Q: The target is a Pseudomonas protein containing an antitoxin Xre/MbcA/ParS toxin-binding domain. Its sequence, possibly just one domain, is: MKKQDIRNTIDRQPSKVFFDALAVWPDSVAATDLINRRLEVSFYHDLALLFGLTSKSLFALLGIPASAQRRWAKSGQLTVGESDYAYRQALAMRDALALFEGDKEGTITWLNQPNRALDQVPPVSLLSTFAGMGILEALIWKIENGVNL

The starting design is an 81-residue minibinder: GPEDMSDEEVEREIRRLIRILERLARIARRRPVPAEIPFGLLYALKMALEVYERRGLDKRKYERWYKSYARLKRFFILTLG

Predicted complex (target, then binder):
């Protein structure tokens, strides 16, 4: 395997920076600082890698507009608002993945199917708003802790 | 809780919980099951597995049982969650 091929293979793993961002407590000043400094588009590429998806597939899953994707390709950086949104999406998706014990395919299936506890709303549709992400996190917590749905 | 159980009691509890959950999974394929029952049992199984692993007991048994836990958890979440 050529040296360049090894570098390309390594680049397909989520970065330490991505995992460090996810380790920040979301209700902390540190999270606010992270968001205000703006995330790079590589944050979404790393989220896609976490799920074994191409970035194109992740953007389709999350309903990210093509215009935003083109802007990020040029700038390399999300806005503050986009960073707040992306950070919260990544936390919710990480928690969903943990719920499934790391089963990427099972997690994606669950996110896309109508959910009885959500009045037949698929969980993925809740990733489009901060209020929805809060509802999804609460559902994940209830399942993890054996609490009545 | 499982923290108060002997090693043998923890092992028996793990086996018992898996057996009950497998029976509930067979029932759930045919008719509705109240979600709190399997999710409460999955939580109890998780706690027992954590004790077993923390005590450094049989790794092969742990890995086999954890795979059963993960499979059952996936089934109940996709079916009831």
């Amino acid at each position: 395997m050529k040296k360049q091929d090894i570098r390309n293979t390594i680049d397909r793993q989520p970065s330490k920076v991505f995992f460090d961002a996810l380790a920040v407590w979301p209700d902390s000043v540190a999270a606010t600082d992270l968001i205000n400094r703006r995330l790079e588009v590589s944050f979404y590429h790393d989220l896609a890698l976490l799920f074994g998806l191409t970035s194109k597939s992740l953007f389709a899953l999350l309903g990210i507009p093509a215009s935003a994707q083109r802007r990020w390709a040029k700038s390399g950086q999300l806005t503050v608002g986009e960073s707040d949104y992306a950070y919260r999406q990544a936390l919710a998706m990480r928690d969903a993945l943990a719920l499934f014990e790391g089963d990427k395919e099972g997690t994606i299936t669950w996110l896309n199917q109508p959910n009885r506890a959500l009045d037949q709303v698929p969980p993925v549709s809740l990733l489009s708003t901060f209020a929805g992400m809060g509802i999804l996190e609460a559902l994940i917590w209830k399942i993890e802790n054996g609490v009545n749905l | 809780g499982p923290e108060d159980m002997s090693d043998e009691e923890v092992e028996r509890e793990i086996r018992r919980l898996i057996r009950i959950l497998e029976r509930l999974a067979r029932i759930a394929r045919r008719r509705p099951v109240p979600a709190e029952i399997p999710f409460g049992l999955l939580y109890a199984l998780k706690m027992a597995l954590e004790v077993y692993e923390r005590r450094g007991l049989d790794k092969r048994k742990y890995e086999r049982w954890y795979k059963s836990y993960a499979r059952l958890k996936r089934f109940f979440i996709l079916t009831l969650g």

Where do they meet?

A: The target offers hydrophobic L99, F100, W110 and I143, acidic E101, D103 and E144, and loops at Q113 to A117 and G146 to L149. The binder faces them with its second and third helices, the loop before helix 2, and its C-terminus. The structures are predictions, and the binding changes come from a computer model's assessment of them, so neither is measured.

Q: Each round is compared with the incumbent, the best design so far. What do A35G, F39M, R74L and L80I do to the starting design?

A: Predicted affinity decreases sharply. The binder's F39 had rested against target I143 and L149, while R74 lay against target F100 and formed a salt bridge with D103. Leucine cannot pair with that charge, a plausible cost, but the variant has no reliable pose and the four swaps cannot be separated.

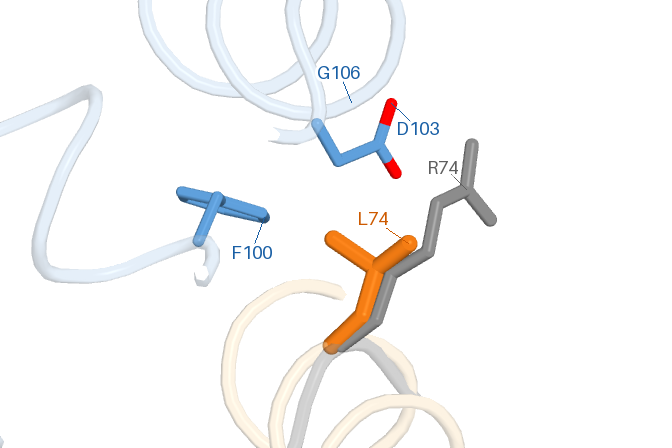
R74L overlaid on the earlier pose near target F100, D103 and G106, with the old side chain gray, the new one orange and target residues blue. Only one of the repeated predictions is pictured each time, with dashes for its possible hydrogen bonds; the discussion ignores those that don't recur across predictions.

Q: What about A35E with K73V?

A: There is a large decrease in predicted affinity, and the binder cannot be placed with confidence. A35 only grazed target L149, but K73, on helix 3, bridged to target E101 and E144 and hydrogen-bonded to the L99 backbone. A short, uncharged valine can do neither, making it the likelier cause.

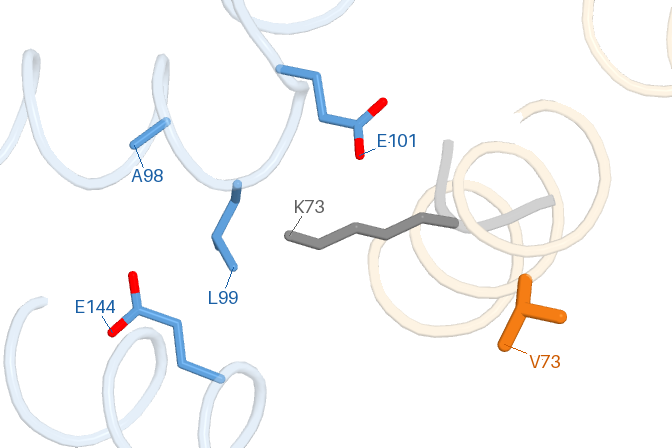
K73V with target A98, L99, E101 and E144.

Q: And E36T with L80F?

A: Predicted affinity increases, and both swaps enter the incumbent. In the binder's loop, T36 touches target N148 less than glutamate did. At the end of helix 3, F80 brushes target R116 and L149, as leucine did. These contacts do not explain the gain.

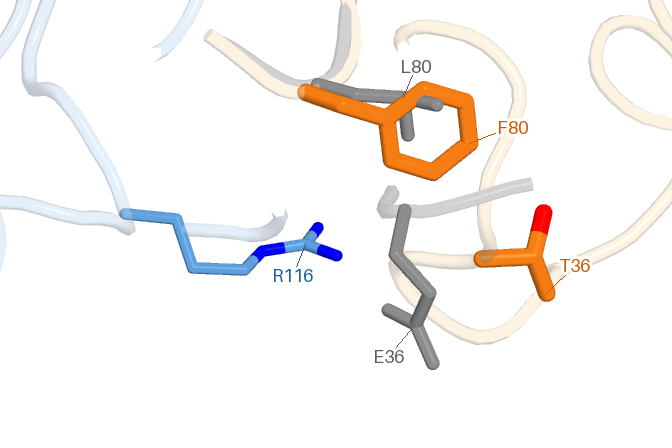
E36T and L80F near target R116, with the old binder overlaid on the new pose.

Q: How do K46R and I77Y fare?

A: Predicted affinity decreases steeply. K46, on helix 2, had paired with target E144, and I77 sat against target L99, F100, W110 and I143. Arginine keeps the charge, whereas tyrosine may be too bulky for that patch. No dependable pose is available to confirm this.

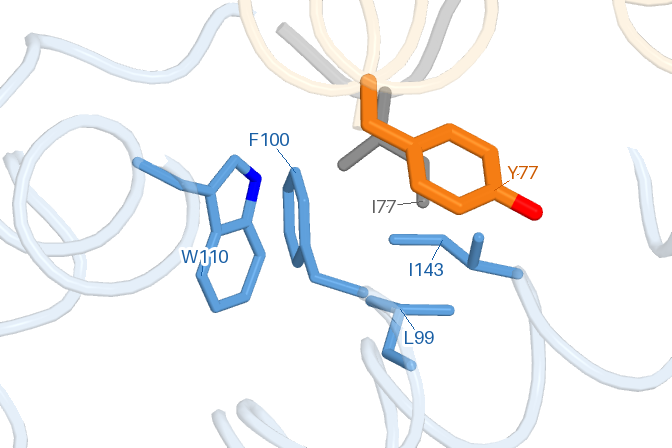
I77Y with target L99, F100, W110 and I143.

Q: What follows from T36D, A70L and I77L?

A: A large decrease in predicted affinity. D36 only skims the target, and L70 meets target E101 as alanine did. L77 stays on the hydrophobic patch but loses W110. The binder's Y69 gains a hydrogen bond to target E101, yet K46 and K73 both lose their salt bridges to E144. The differently shaped side chains may shift how the helices sit.

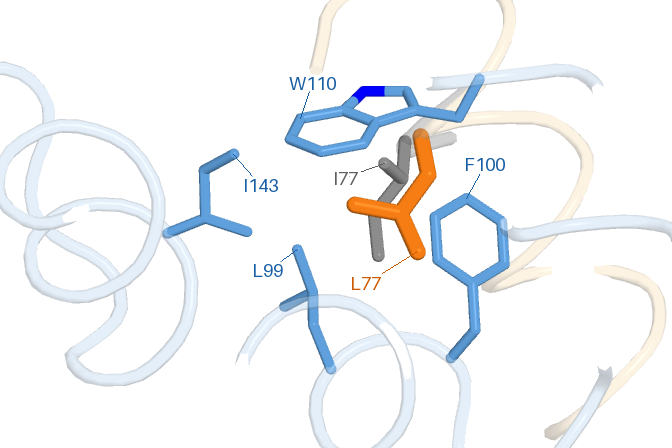
I77L with target L99, F100, W110 and I143.

Q: What about a round of I37V, I77T and G81A?

A: Predicted affinity increases, so all three are carried forward. T77 keeps target L99, F100 and W110 but gives up I143. The terminal A81 picks up I143 and adds a backbone hydrogen bond to W110 alongside the one to N115. Loop position 37 has no stable contact before or after. Threonine branches like isoleucine but is smaller, which may let the binder's end settle closer.

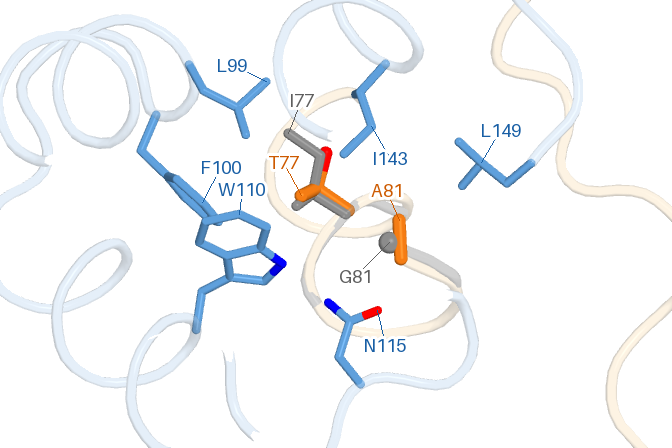
I77T and G81A with target L99, F100, W110, N115, I143 and L149.

Q: What happens with Y66H, K73M, L78T and T79W?

A: Predicted affinity decreases greatly, leaving no trustworthy pose. All four lie on helix 3. Y66 had hydrogen-bonded to target E101, K73 paired with E101 and E144, L78 covered F100, T109 and W110, and T79 hardly reached R116. Losing both the lysine's charge and the leucine's hydrophobic surface probably hurts, though no single swap can be blamed.

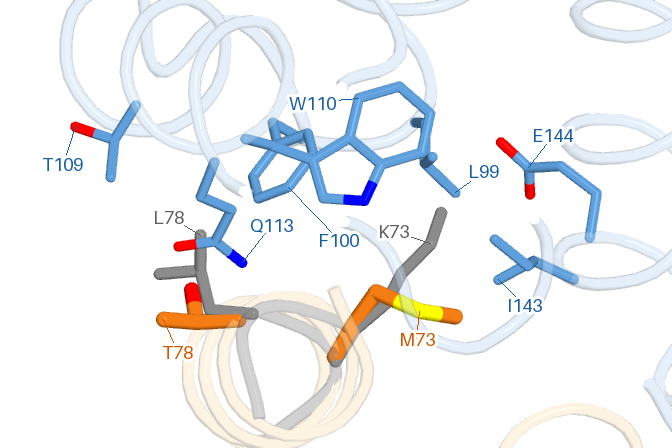
L78T and K73M overlaid on the earlier pose, with target residues including L99, F100, W110 and E144.

Q: And A44K with E50R?

A: This pair increases predicted affinity and joins the incumbent. Neither helix 2 position holds a lasting contact with the target, before or after. The added positive charge might suit the site's acidic residues from a distance, but the contacts offer no direct explanation.

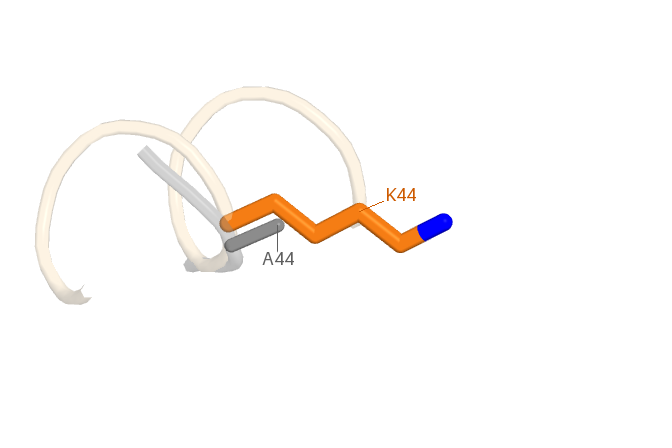
A44K, with no target residue close enough to be drawn.

Q: How about F39N and T77S?

A: Predicted affinity decreases heavily, and the binding pose becomes uncertain. F39 had covered target I143 and L149, and T77 nestled against L99, F100 and W110. Asparagine replaces a ring with a polar amide, and serine lacks threonine's methyl group, so both probably strip away useful nonpolar contact.

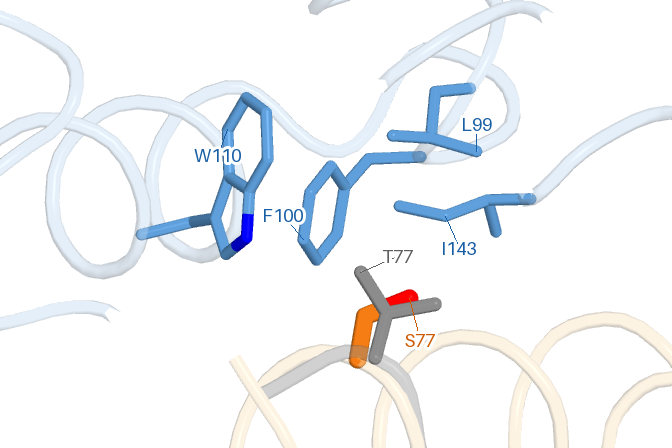
T77S overlaid on the earlier pose with target L99, F100, W110 and I143.

Q: What do A35P, V37I, F80L and A81G do?

A: They increase predicted affinity, and all four are kept. L80 now rests against target I143 and L149 and makes a backbone-to-backbone hydrogen bond with R116. I37 leans on target R116 and pairs its backbone with that of L149. The binder's P34, F39 and G40 gain backbone hydrogen bonds to target R116, N148 and G146, respectively. In exchange, G81 gives up alanine's bonds and packing, and L78 loses its bond to target Q113.

Three of these swaps restore starting residues, so the same side chain can act differently in a new setting. P35 only grazes target R116, but may stiffen the loop in a helpful shape.

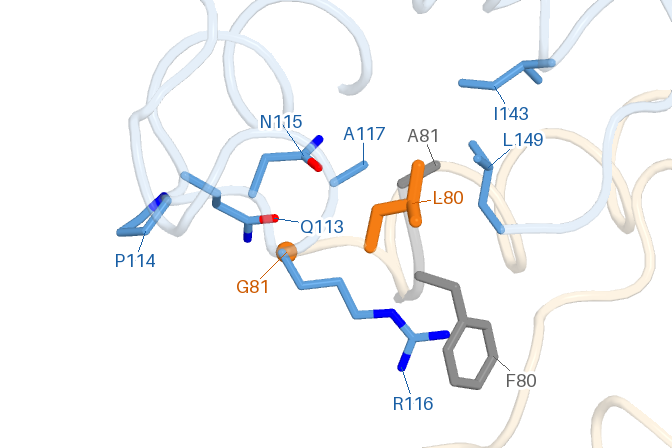
F80L and A81G with target Q113 to A117, I143 and L149.

Q: What comes of G40H and G81L?

A: Predicted affinity is essentially unchanged, and the incumbent stays. H40, on helix 2, loses glycine's backbone bonds to target G146 and N148, and the preceding loop sheds contacts too. Meanwhile L81 reaches target I143 and L149 and bonds to the R116 backbone. The gains and losses may cancel.

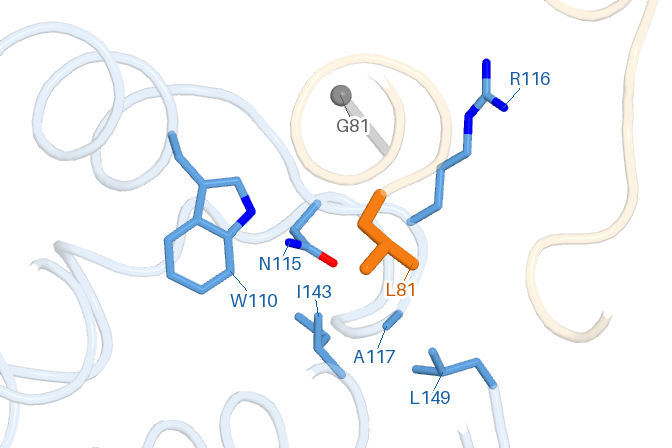
G81L with target W110, N115, R116, A117, I143 and L149, the old binder overlaid on the new pose.

Q: And P38K, T77L and L80S?

A: Here predicted affinity decreases. K38 loses proline's faint contact with target N148. L77 gains target I143 but loses both packing and a backbone bond to W110. Small, polar S80 no longer covers target I143 and L149. Some new contacts form nearby, but apparently do not offset these losses and the release of target R116 by the binder's P34 and I37.

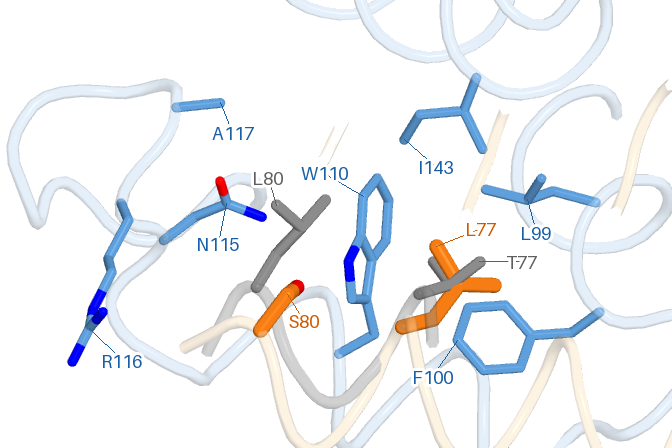
T77L and L80S with target residues including L99, F100, W110, R116 and I143.

Q: What is the result of T36E with R74D?

A: Predicted affinity decreases sharply, and the binder adopts a different pose. Position 36 leaves target N148 and just brushes E101. Position 74 abandons target F100 and D103 for target F19 and R94, forming a salt bridge with the latter. Aspartate would probably be repelled by D103 in the old pose, and a new salt bridge elsewhere need not mean a better design.

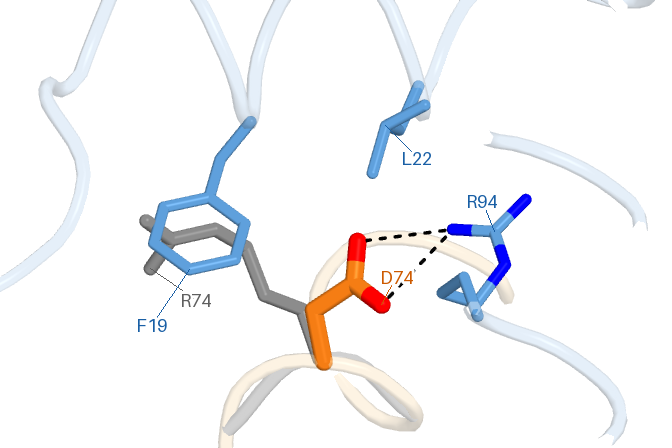
R74D with target F19, L22 and R94, the old binder overlaid on the new pose.

Q: How does the round with Y43I and L80I go?

A: It brings a large decrease in predicted affinity. On helix 2, I43 keeps target N145 but loses the tyrosine's contact with G146. I80 loses the backbone bond to target R116 and the close fit against I143 and L149, while the binder's P34 and I37 also let go. Isoleucine is as hydrophobic as leucine, so any cost at 80 probably comes from shape.

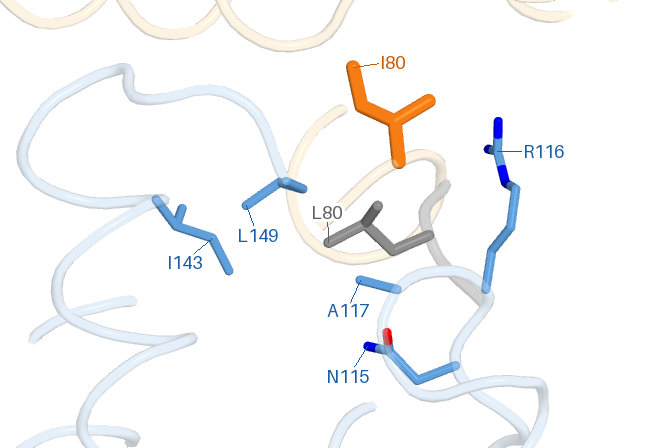
L80I with target N115, R116, A117, I143 and L149.

Q: What about P38H and R74Q?

A: Predicted affinity decreases steeply. Q74 still lies against target F100, but offers D103 a neutral hydrogen bond in place of a salt bridge. H38 makes no lasting contact, and the binder's P34 and I37 lose their backbone bonds to the target. The missing charge, a loop loosened by losing proline, or both could be responsible.

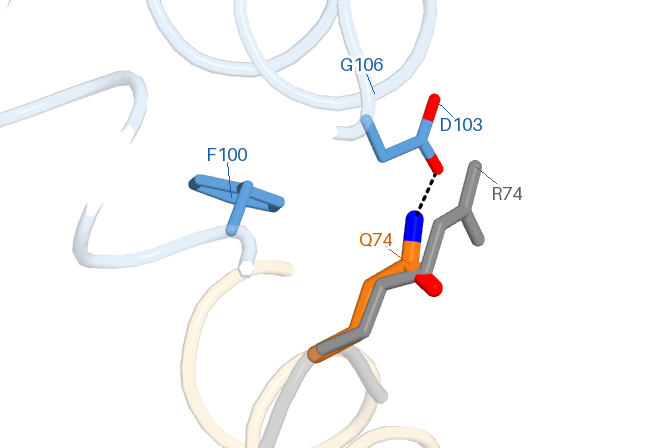
R74Q with target F100, D103 and G106.

Q: And I37L with L80Y?

A: These swaps decrease predicted affinity. L37 loses isoleucine's hold on target R116 and L149. Y80 only skims those same residues, without leucine's backbone bond or its contact with I143. The binder's F39 also loses its bond to target N148. The fit around the target's tail seems sensitive to side-chain shape.

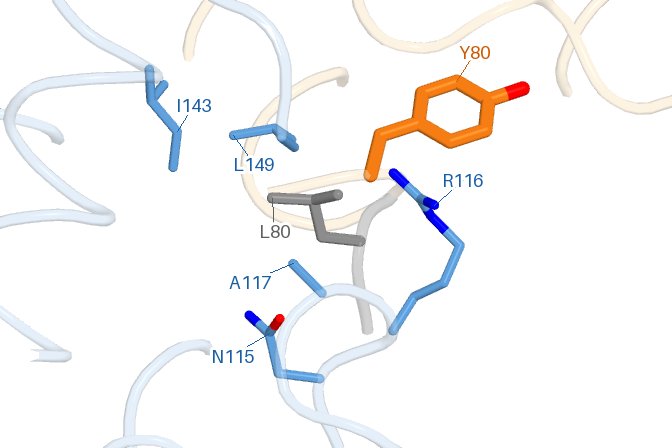
L80Y with target N115, R116, A117, I143 and L149.

Q: What do P34Y and K73E do?

A: Predicted affinity decreases greatly, with no convincing pose. The backbone of P34 had bonded to target R116, and K73 had paired with E101 and E144. Glutamate would put a negative charge beside both acids, so repulsion is a likely cause, though the loop swap may contribute.

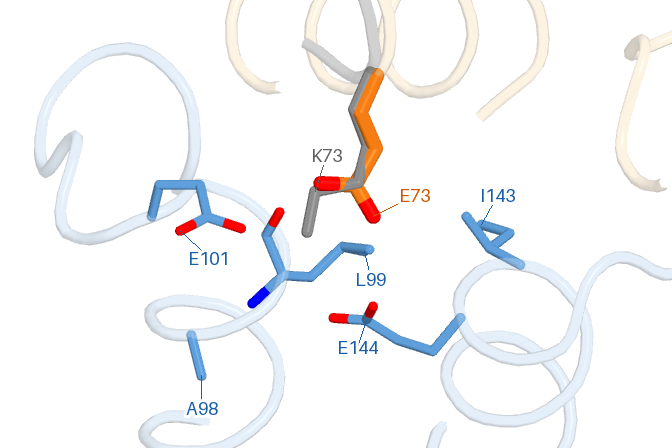
K73E overlaid on the earlier pose with target A98, L99, E101, I143 and E144.

Q: Which design is best overall?

A: The incumbent formed by A35P, V37I, F80L and A81G: GPEDMSDEEVEREIRRLIRILERLARIARRRPVPPTIPFGLLYKLKMALRVYERRGLDKRKYERWYKSYARLKRFFTLTLG

Its net changes from the start are A35P, E36T, A44K, E50R and I77T, and its predicted affinity is far higher, with a confidently modelled interface.

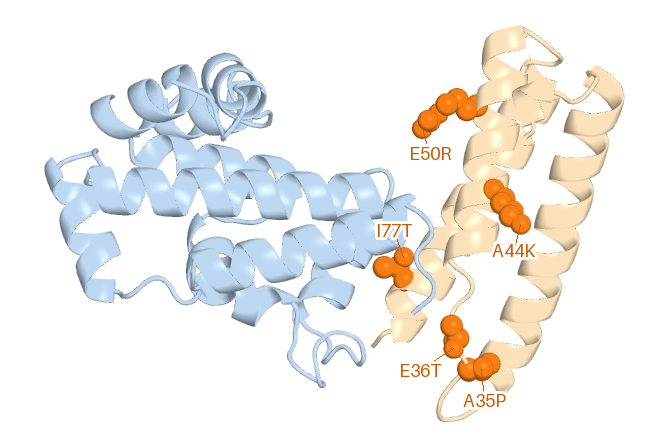
The final complex, with the target pale blue, the binder pale orange and side chains that differ from the start as orange spheres.

Q: So what does this target want from a binder?

A: The predictions favor positive charges facing its acids: binder K73 at target E101 and E144, R74 at D103, and K46 at E144, with Y66 adding a hydrogen bond to E101. On the hydrophobic patch, they favor compact, branched T77 and nonpolar L78 against target F100 and W110, and F39 and L80 over target I143 and L149. Along the target's loops, they favor backbone hydrogen bonds from binder P34, I37, F39, G40 and L80, with aromatic Y43 against target N145 and G146.

They argue against removing or reversing the charge at binder positions 73 and 74, against leucine, tyrosine or serine at 77, and against small polar residues at 39, 78 and 80. With the loop engaged, they also prefer leucine at 80 to isoleucine or tyrosine. Every round combined swaps, so each of these single-position preferences is an inference.